# Side-chain replacements in a minibinder against Tripartite motif containing 2

The target is Tripartite motif containing 2 from Boreoeutheria, possibly a single domain of it: SKKKGLSAEEKRTRMMEIFFETKDVFQLKDMEKIAPKEKGITAMSVKDVLQSLVDDGMVDCERIGTSNYYWAFPSKALHVRKRKVEVLESQLSEGNQKYANLQKNIEKAKIGRHETVKQIK

The starting design is a 64-residue minibinder: MENLIEETYDLIEELAEEKGGSDEEIMDLVIDMKDYLQYIKENDKEYSEILAKIIYKRVLELLQ

Structure prediction before any mutation:
Amino acid sequence: SKKKGLSAEEKRTRMMEIFFETKDVFQLKDMEKIAPKEKGITAMSVKDVLQSLVDDGMVDCERIGTSNYYWAFPSKALHVRKRKVEVLESQLSEGNQKYANLQKNIEKAKIGRHETVKQIK
Amino acid sequence: MENLIEETYDLIEELAEEKGGSDEEIMDLVIDMKDYLQYIKENDKEYSEILAKIIYKRVLELLQ
């Protein structure tokens, strides 16, 4: 049951856990029964969360006959997530380097340069 | 089903030989596919035939 509304990212993470734990394929109706029980994802959210994972390439979808089937290969989902983390870490590293350089310049200015000379000249 | 599984396994080995050495992501996927096929052989899950067909199709796509 719902508690304060799981974040979209929390729902996505919990849904991936279902795929990884079961190593199975599901129809949407199956996931609408399992996700609320196992991971607290409201049935109303399941379709949208599942679709977002498909759009990101973490879950695969295939139509067979008249039904859509969903599954996830753990390595593929992991590679997608690793790439996202690598991009974010690179962006953070660049930001930290810029911040460190600015702090270093500020420290140099404070330590070595600023003596107020009160001589009126 | 057993013929499909055997044929799929042969295709997975072909994929591993053709692309697995030069593409780490493909080799990881080969391992996943073999794990799923082994699980199907050892268990009779509700969607076992569907999963086997899905893996077969995916291997053919990757061999392209």

The site on the target combines helical residues (F19 to T22, P74, S75, H79, R83), strand residues (E62, I64, Y69, W71) and loop residues (K23 to V25, A72, F73). The binder's helix 2 lies along K23, F73 to S75 and H79, while its helix 3 faces D24, V25 and the strands.

All structures and binding effects here come from computation, not experiment. Each mutant carries one replacement in the binder and is compared with the reference, meaning the best design so far.

## Y47N

Y47N gives a large predicted gain and becomes the reference. In helix 3, the tyrosine packs against the target's V25 and Y69 and hydrogen-bonds to its D30. Asparagine keeps only the V25 contact but adds a hydrogen bond to that residue's backbone, and the binder's L51 now reaches target D24. A short, neutral amide may fit this loop more closely than a bulky ring.

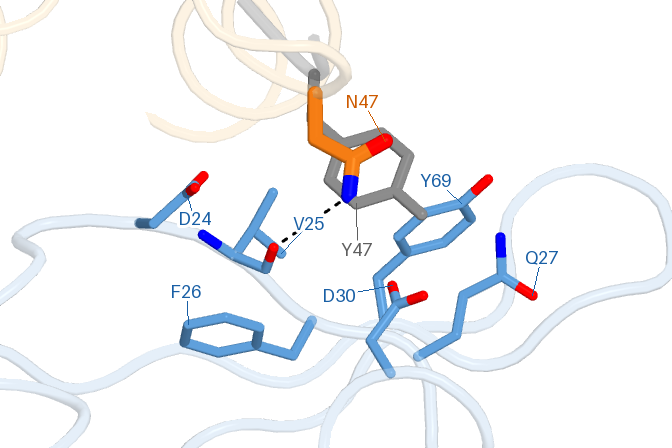
Y47N beside target D24, V25, D30 and Y69, with the old side chain in gray, the new one in orange and target residues in blue. Here and below, any dashes link polar atoms that lie close in one sampled model; the text follows the consensus of the predictions, so the two can differ.

## D32F

Predicted binding is far weaker with D32F. From helix 2, the aspartate rests on the target's F73 and P74 and hydrogen-bonds to both the backbone and side chain of S75. Phenylalanine is much larger and cannot make those bonds, which may be why the mutant has no reliable modelled placement.

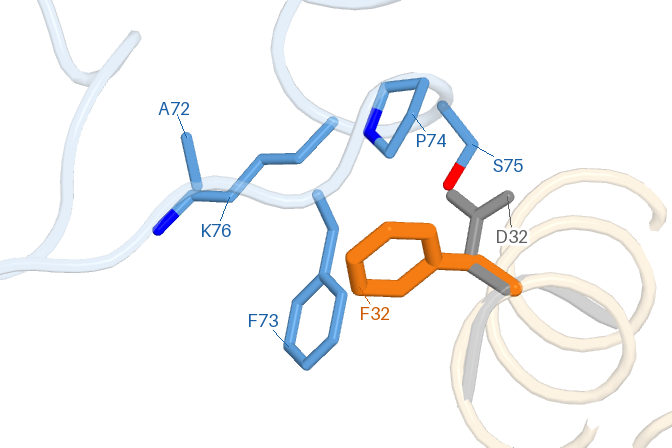
D32F, overlaid on the reference pose, with target F73, P74 and S75.

## E25Q

E25Q underperforms in silico. The binder's E25, in helix 2, lies against target H79 and forms a salt bridge with R83. Glutamine stays on H79 and hydrogen-bonds to it, but has no charge to pair with the arginine. The bridge from binder D35 to target K23 also goes, and new packing by binder D28 and I50 apparently does not compensate.

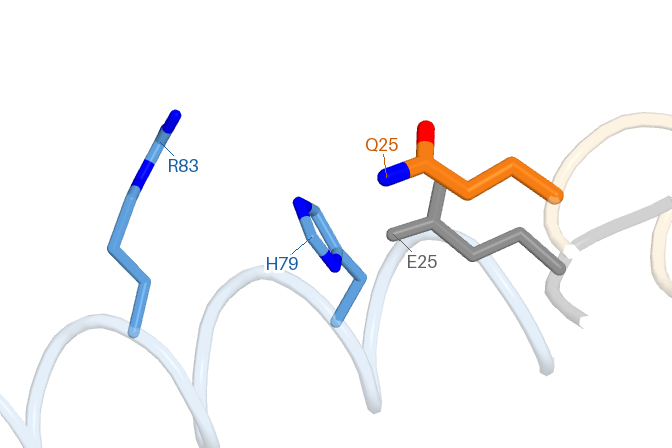
E25Q with target H79 and R83.

## L51M

Computed binding is essentially unchanged by L51M, so leucine stays. In helix 3 it touches the target's D24 and V25, whereas the flexible methionine contacts V25, W71 and F73. Binder K45 meanwhile loses its hydrogen bond to the backbone of target T22. Either large nonpolar side chain seems adequate here.

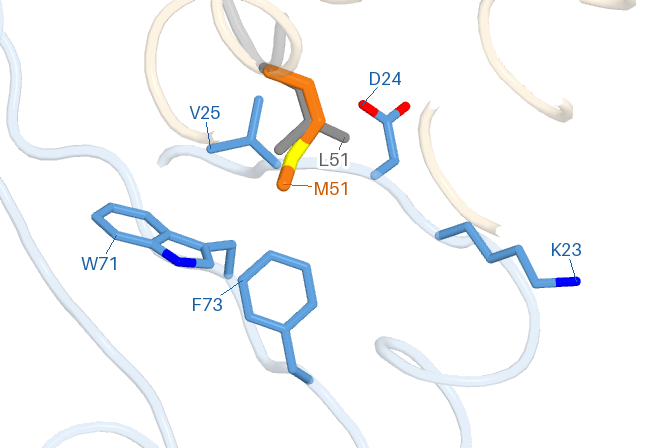
L51M among target D24, V25, W71 and F73.

## L51T

With L51T, computed binding goes down sharply. Threonine only grazes target D24 and V25, which leucine packs against. Binder K45 gains a salt bridge to D24, but the D35 bridge to target K23 and the Y36 contact with target P74 disappear. Since methionine is tolerated, threonine is probably too short and polar to fill this space.

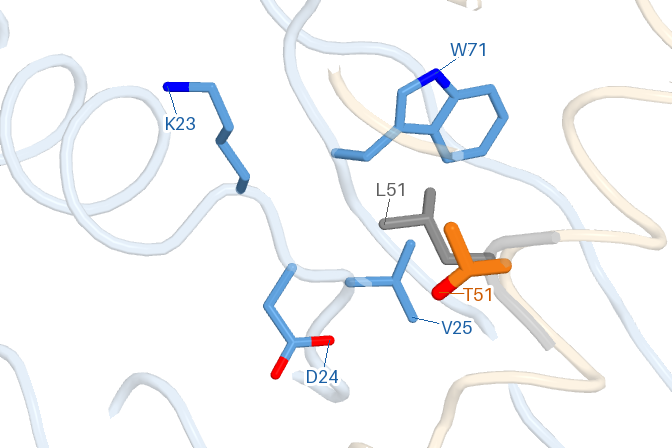
L51T near target K23, D24, V25 and W71.

## N47D

N47D brings a large predicted loss. The binder adopts a different pose, in which residue 47 leaves target V25, lies against F73 and hydrogen-bonds to S75. Aspartate has asparagine's shape, but lacks its side-chain hydrogen-bond donor and carries a negative charge. That plausibly suits the original spot poorly, since the target's acidic D24 and D30 are nearby.

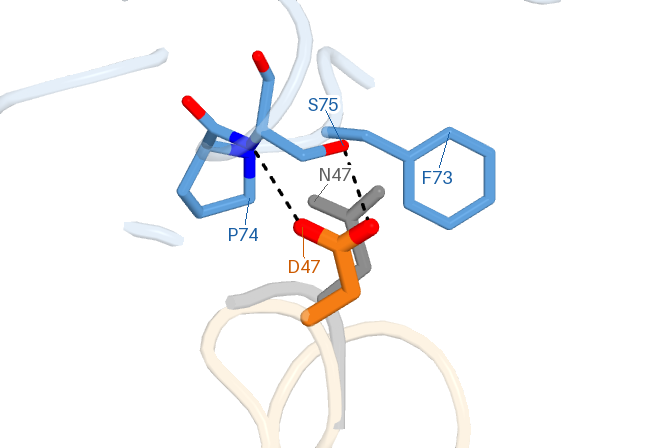
N47D with target F73, P74 and S75, the earlier binder overlaid on the mutant's pose.

## S48M

S48M outperforms the reference in silico and takes its place, keeping N47. Neither serine nor methionine makes a lasting target contact from this helix 3 position. Elsewhere, binder I55 gains packing on target F73, while K45 loses its bond to the target's T22 backbone and L51 leaves target D24. The contacts offer no clear explanation, though methionine's greater preference for helices might help.

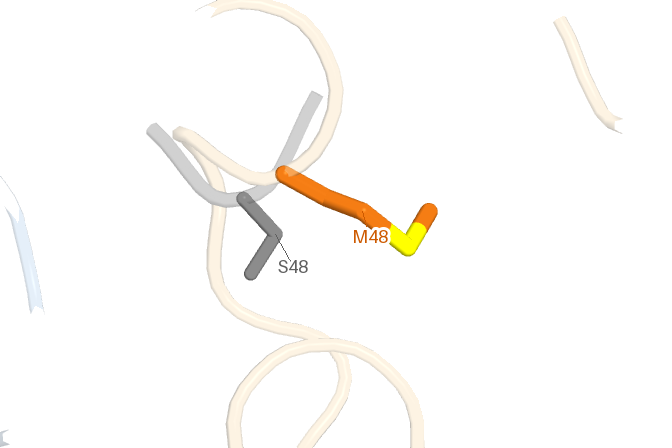
S48M, with no target residue close enough to be drawn.

## E25Q again

In the design carrying N47 and M48, E25Q makes predicted binding much weaker. Glutamine still touches target H79, but the salt bridge to R83 is gone, as is the packing of binder I55 on target F73. A bridge gained between binder K45 and target D24 seems to be no substitute.

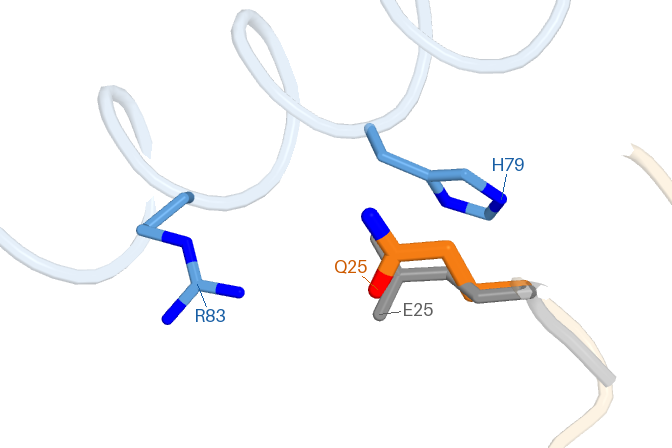
E25Q beside target H79 and R83.

## Y36K

Y36K underperforms by a wide margin in silico. This helix 2 tyrosine packs against the target's K23, A72, F73 and P74 and hydrogen-bonds to the backbones of F19 and A72. With lysine, the model cannot settle on a binding pose. A flexible, positive chain probably cannot replace the ring's broad surface, especially next to the target's own K23.

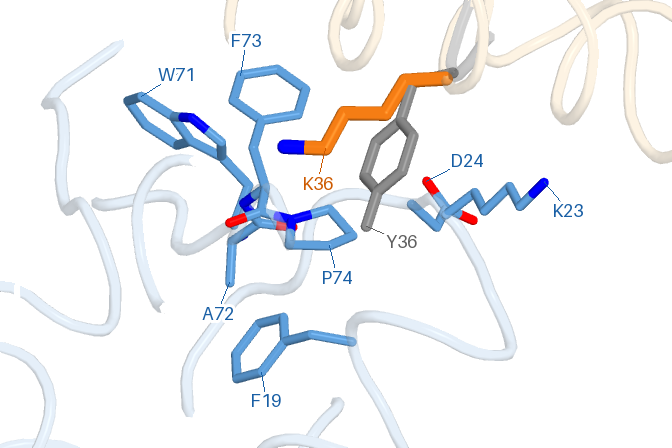
Y36K, overlaid on the reference pose, with target F19, K23, A72, F73 and P74.

## K45P

Computed binding goes up with K45P, and the reference now carries P45, N47 and M48. By this stage the lysine only brushes target T22 and D24, and proline makes no persistent contact. Binder Y39 gains packing on T22 and I40 on D24, although binder D44 also comes near the like-charged D24. Position 45 begins helix 3, where proline's rigid ring is often welcome, so it may help by positioning its neighbours.

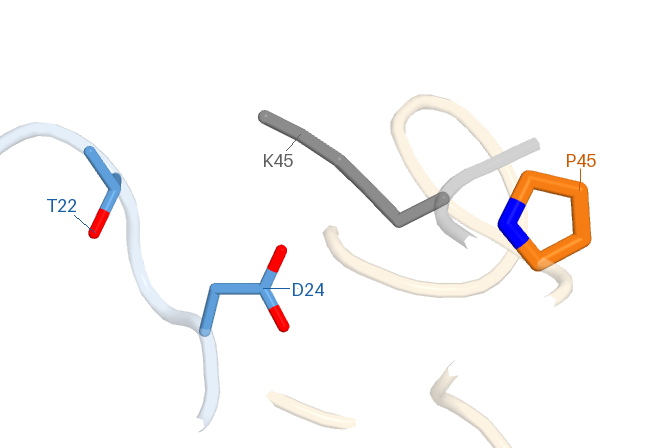
K45P near target T22 and D24.

## I40V

I40V results in a predicted loss. Both side chains pack from helix 2 against target D24, but with valine the binder's I50 and L51 lose touch with target V25. Isoleucine's extra carbon may support the packing that holds helix 3 against this loop.

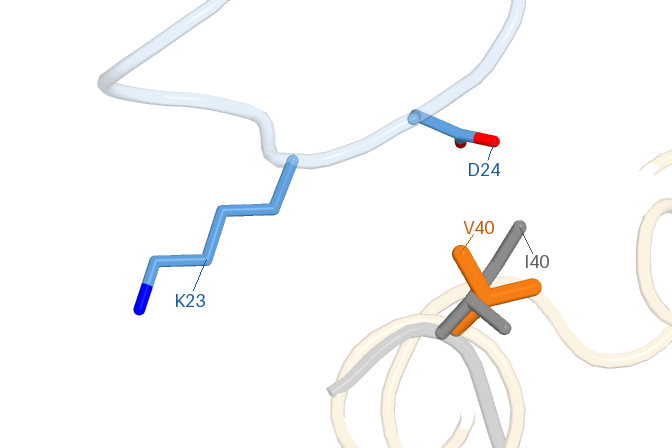
I40V with target K23 and D24.

## Y36K again

With P45 in place, Y36K still leaves predicted binding far weaker. The reference tyrosine covers target K23 and A72 to P74 and hydrogen-bonds to the A72 backbone, while the lysine mutant again lacks a dependable pose. The added packing around target T22 and D24 apparently cannot stand in for the ring.

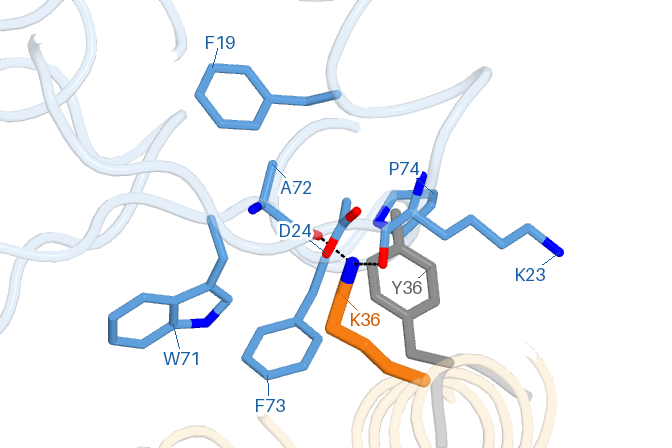
Y36K among target K23, A72, F73 and P74.

## M33I

Computed binding falls steeply with M33I. Both residues pack from helix 2 on target F73, so that contact alone does not explain the result. Three others disappear: binder D32 with target P74, D44 with target D24, and I50 with target V25. Isoleucine branches close to the backbone and may disturb a fit that the flexible methionine accommodates.

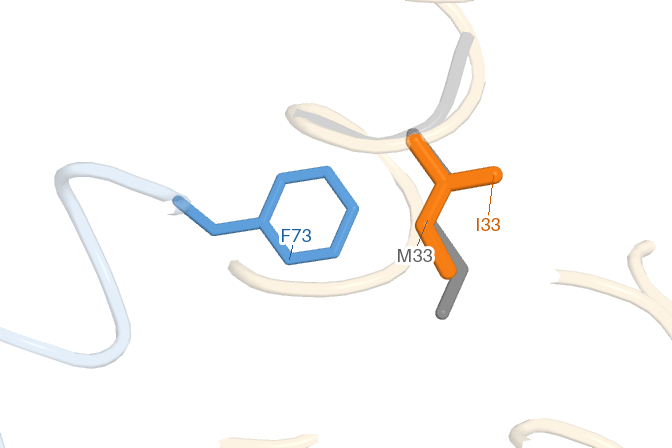
M33I against target F73.

## E25Q once more

Added to the reference containing P45, E25Q produces a large predicted loss. Glutamate still touches target H79 and pairs with R83, whereas the glutamine mutant cannot be placed with confidence. The same direction in three backgrounds suggests that the charge matters, since the two side chains are nearly identical in size.

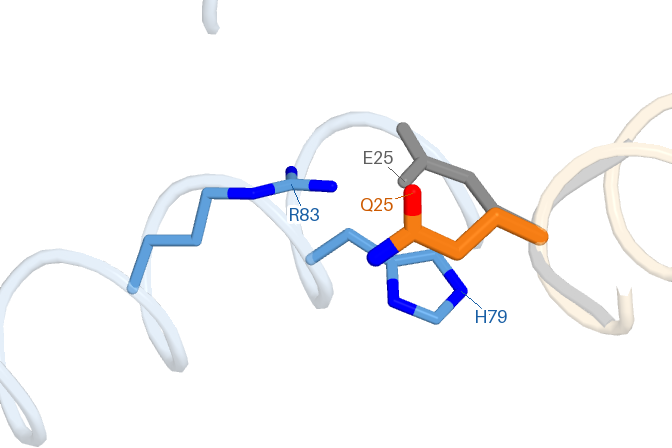
E25Q, overlaid on the reference pose, with target H79 and R83.

## D32N

D32N strongly underperforms in silico. Aspartate's packing on target F73 and P74 and its hydrogen bonds to S75 give way to an uncertain pose. Because asparagine is about the same size, bulk cannot be the whole problem at this position. A carboxylate is well suited to accepting hydrogen bonds near the start of a helix, where S75 lies, and a neutral amide probably does this less well.

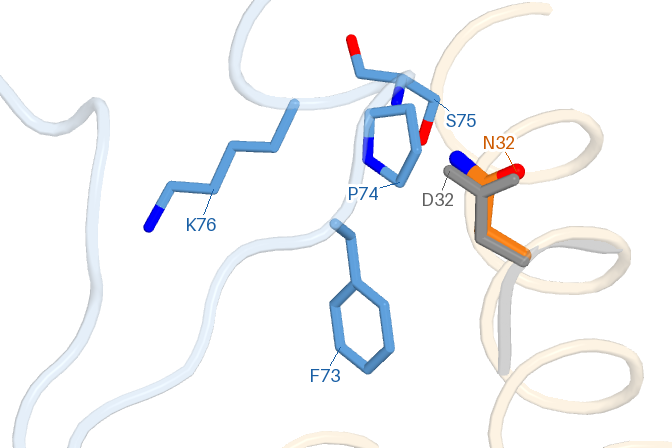
D32N, overlaid on the reference pose, with target F73, P74 and S75.

## E25I

Predicted binding is much weaker with E25I. Isoleucine preserves the packing on target H79, and binder I50 gains contact with target I64, but the R83 salt bridge is lost. As with glutamine, touching the histidine appears insufficient without a negative charge for the arginine.

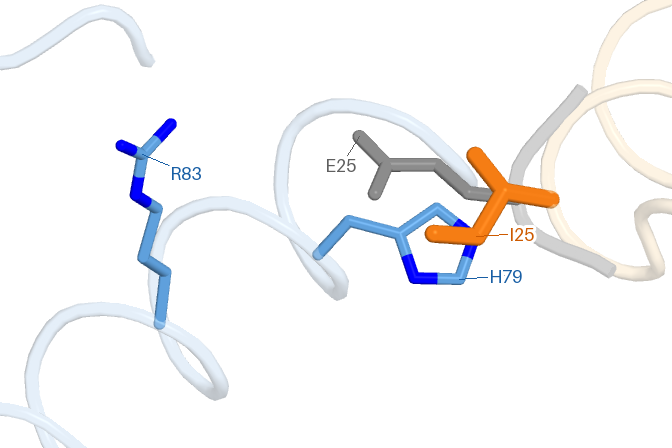
E25I next to target H79 and R83.

## Y36D

Y36D causes a large drop in computed binding, and no convincing pose emerges. Aspartate is too short to reproduce tyrosine's coverage of target K23 and A72 to P74, and is unlikely to reach the A72 backbone. With both a positive and a negative replacement faring badly, the likely common cause is the missing ring and its hydroxyl.

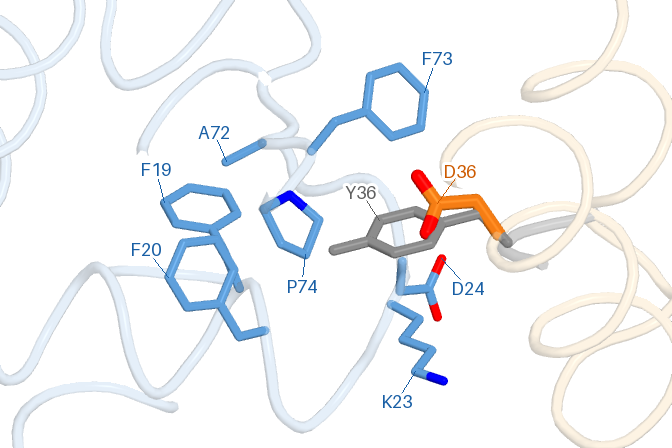
Y36D, overlaid on the reference pose, with target K23, A72, F73 and P74.

## D44E

Computed binding goes down substantially with D44E. In the loop before helix 3, aspartate touches target D24 despite their like charges, while glutamate has no regular target contact. Binder D32 and Y39 gain contacts, but the D35 bridge to target K23 is lost, along with I40 packing on target D24 and I55 on target F73. The shorter aspartate may cap helix 3 and shape the loop in a way glutamate cannot.

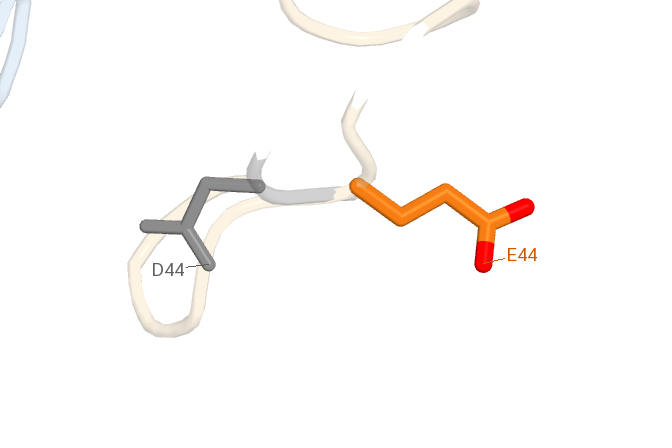
D44E, with the earlier binder overlaid on the mutant's pose and no target residue near enough to draw.

## D32W

D32W is a large predicted loss, with no well-defined pose. Tryptophan puts a bulky ring system where aspartate fits against target F73 and P74 and bonds to S75. Like phenylalanine and asparagine, it removes the carboxylate, which is the simplest explanation for all three results.

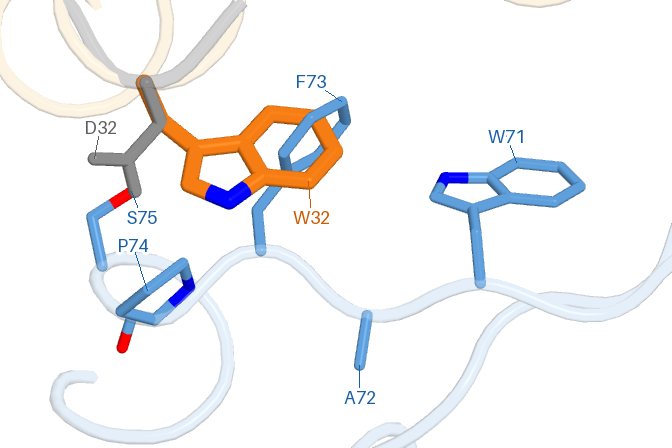
D32W, overlaid on the reference pose, with target F73, P74 and S75.

## The resulting design

The best design overall combines Y47N, S48M and K45P: MENLIEETYDLIEELAEEKGGSDEEIMDLVIDMKDYLQYIKENDPENMEILAKIIYKRVLELLQ

Its predicted binding is far stronger than that of the starting design, and its interface is modelled with confidence.

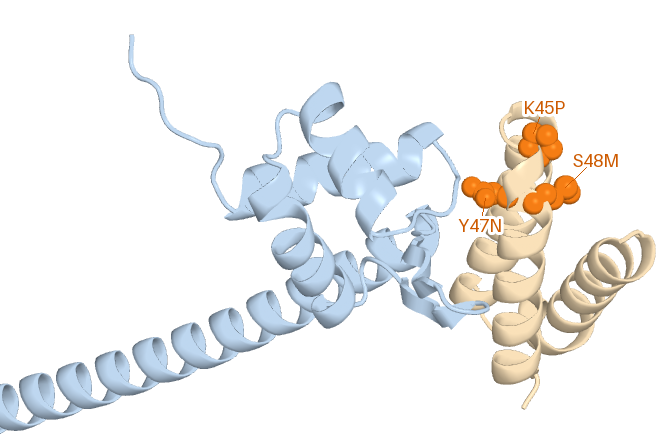
The whole final complex, with the target in pale blue, the binder in pale orange and side chains that differ from the start as orange spheres.

## What this target wants from a binder

Along helix 2, the predictions favor an acidic residue at 25 for target R83, aspartate at 32 for target S75, and tyrosine at 36 across target K23 and A72 to P74. Every replacement tried at these positions lowers computed binding, even the similarly shaped amides at 25 and 32. Methionine at 33 is preferred to isoleucine against target F73, and isoleucine at 40 to valine against target D24.

On helix 3, they favor a small neutral amide at 47, which in the final model hydrogen-bonds to target D24 and packs on V25, and a large nonpolar residue, leucine or methionine, at 51. Binder I50, I54 and I55 cover target V25, I64, Y69, W71 and F73, while D35 and K57 pair with target K23 and E62, though none of these binder positions is tested directly. Proline at 45 and methionine at 48 improve predicted binding without steady target contacts, so they probably act through the binder's own structure.

The changes to avoid, according to the predictions, are removing the charge at 25 or 32, replacing the tyrosine at 36 with a charged residue, placing an acid at 47, putting a small polar residue at 51, and lengthening the aspartate at 44.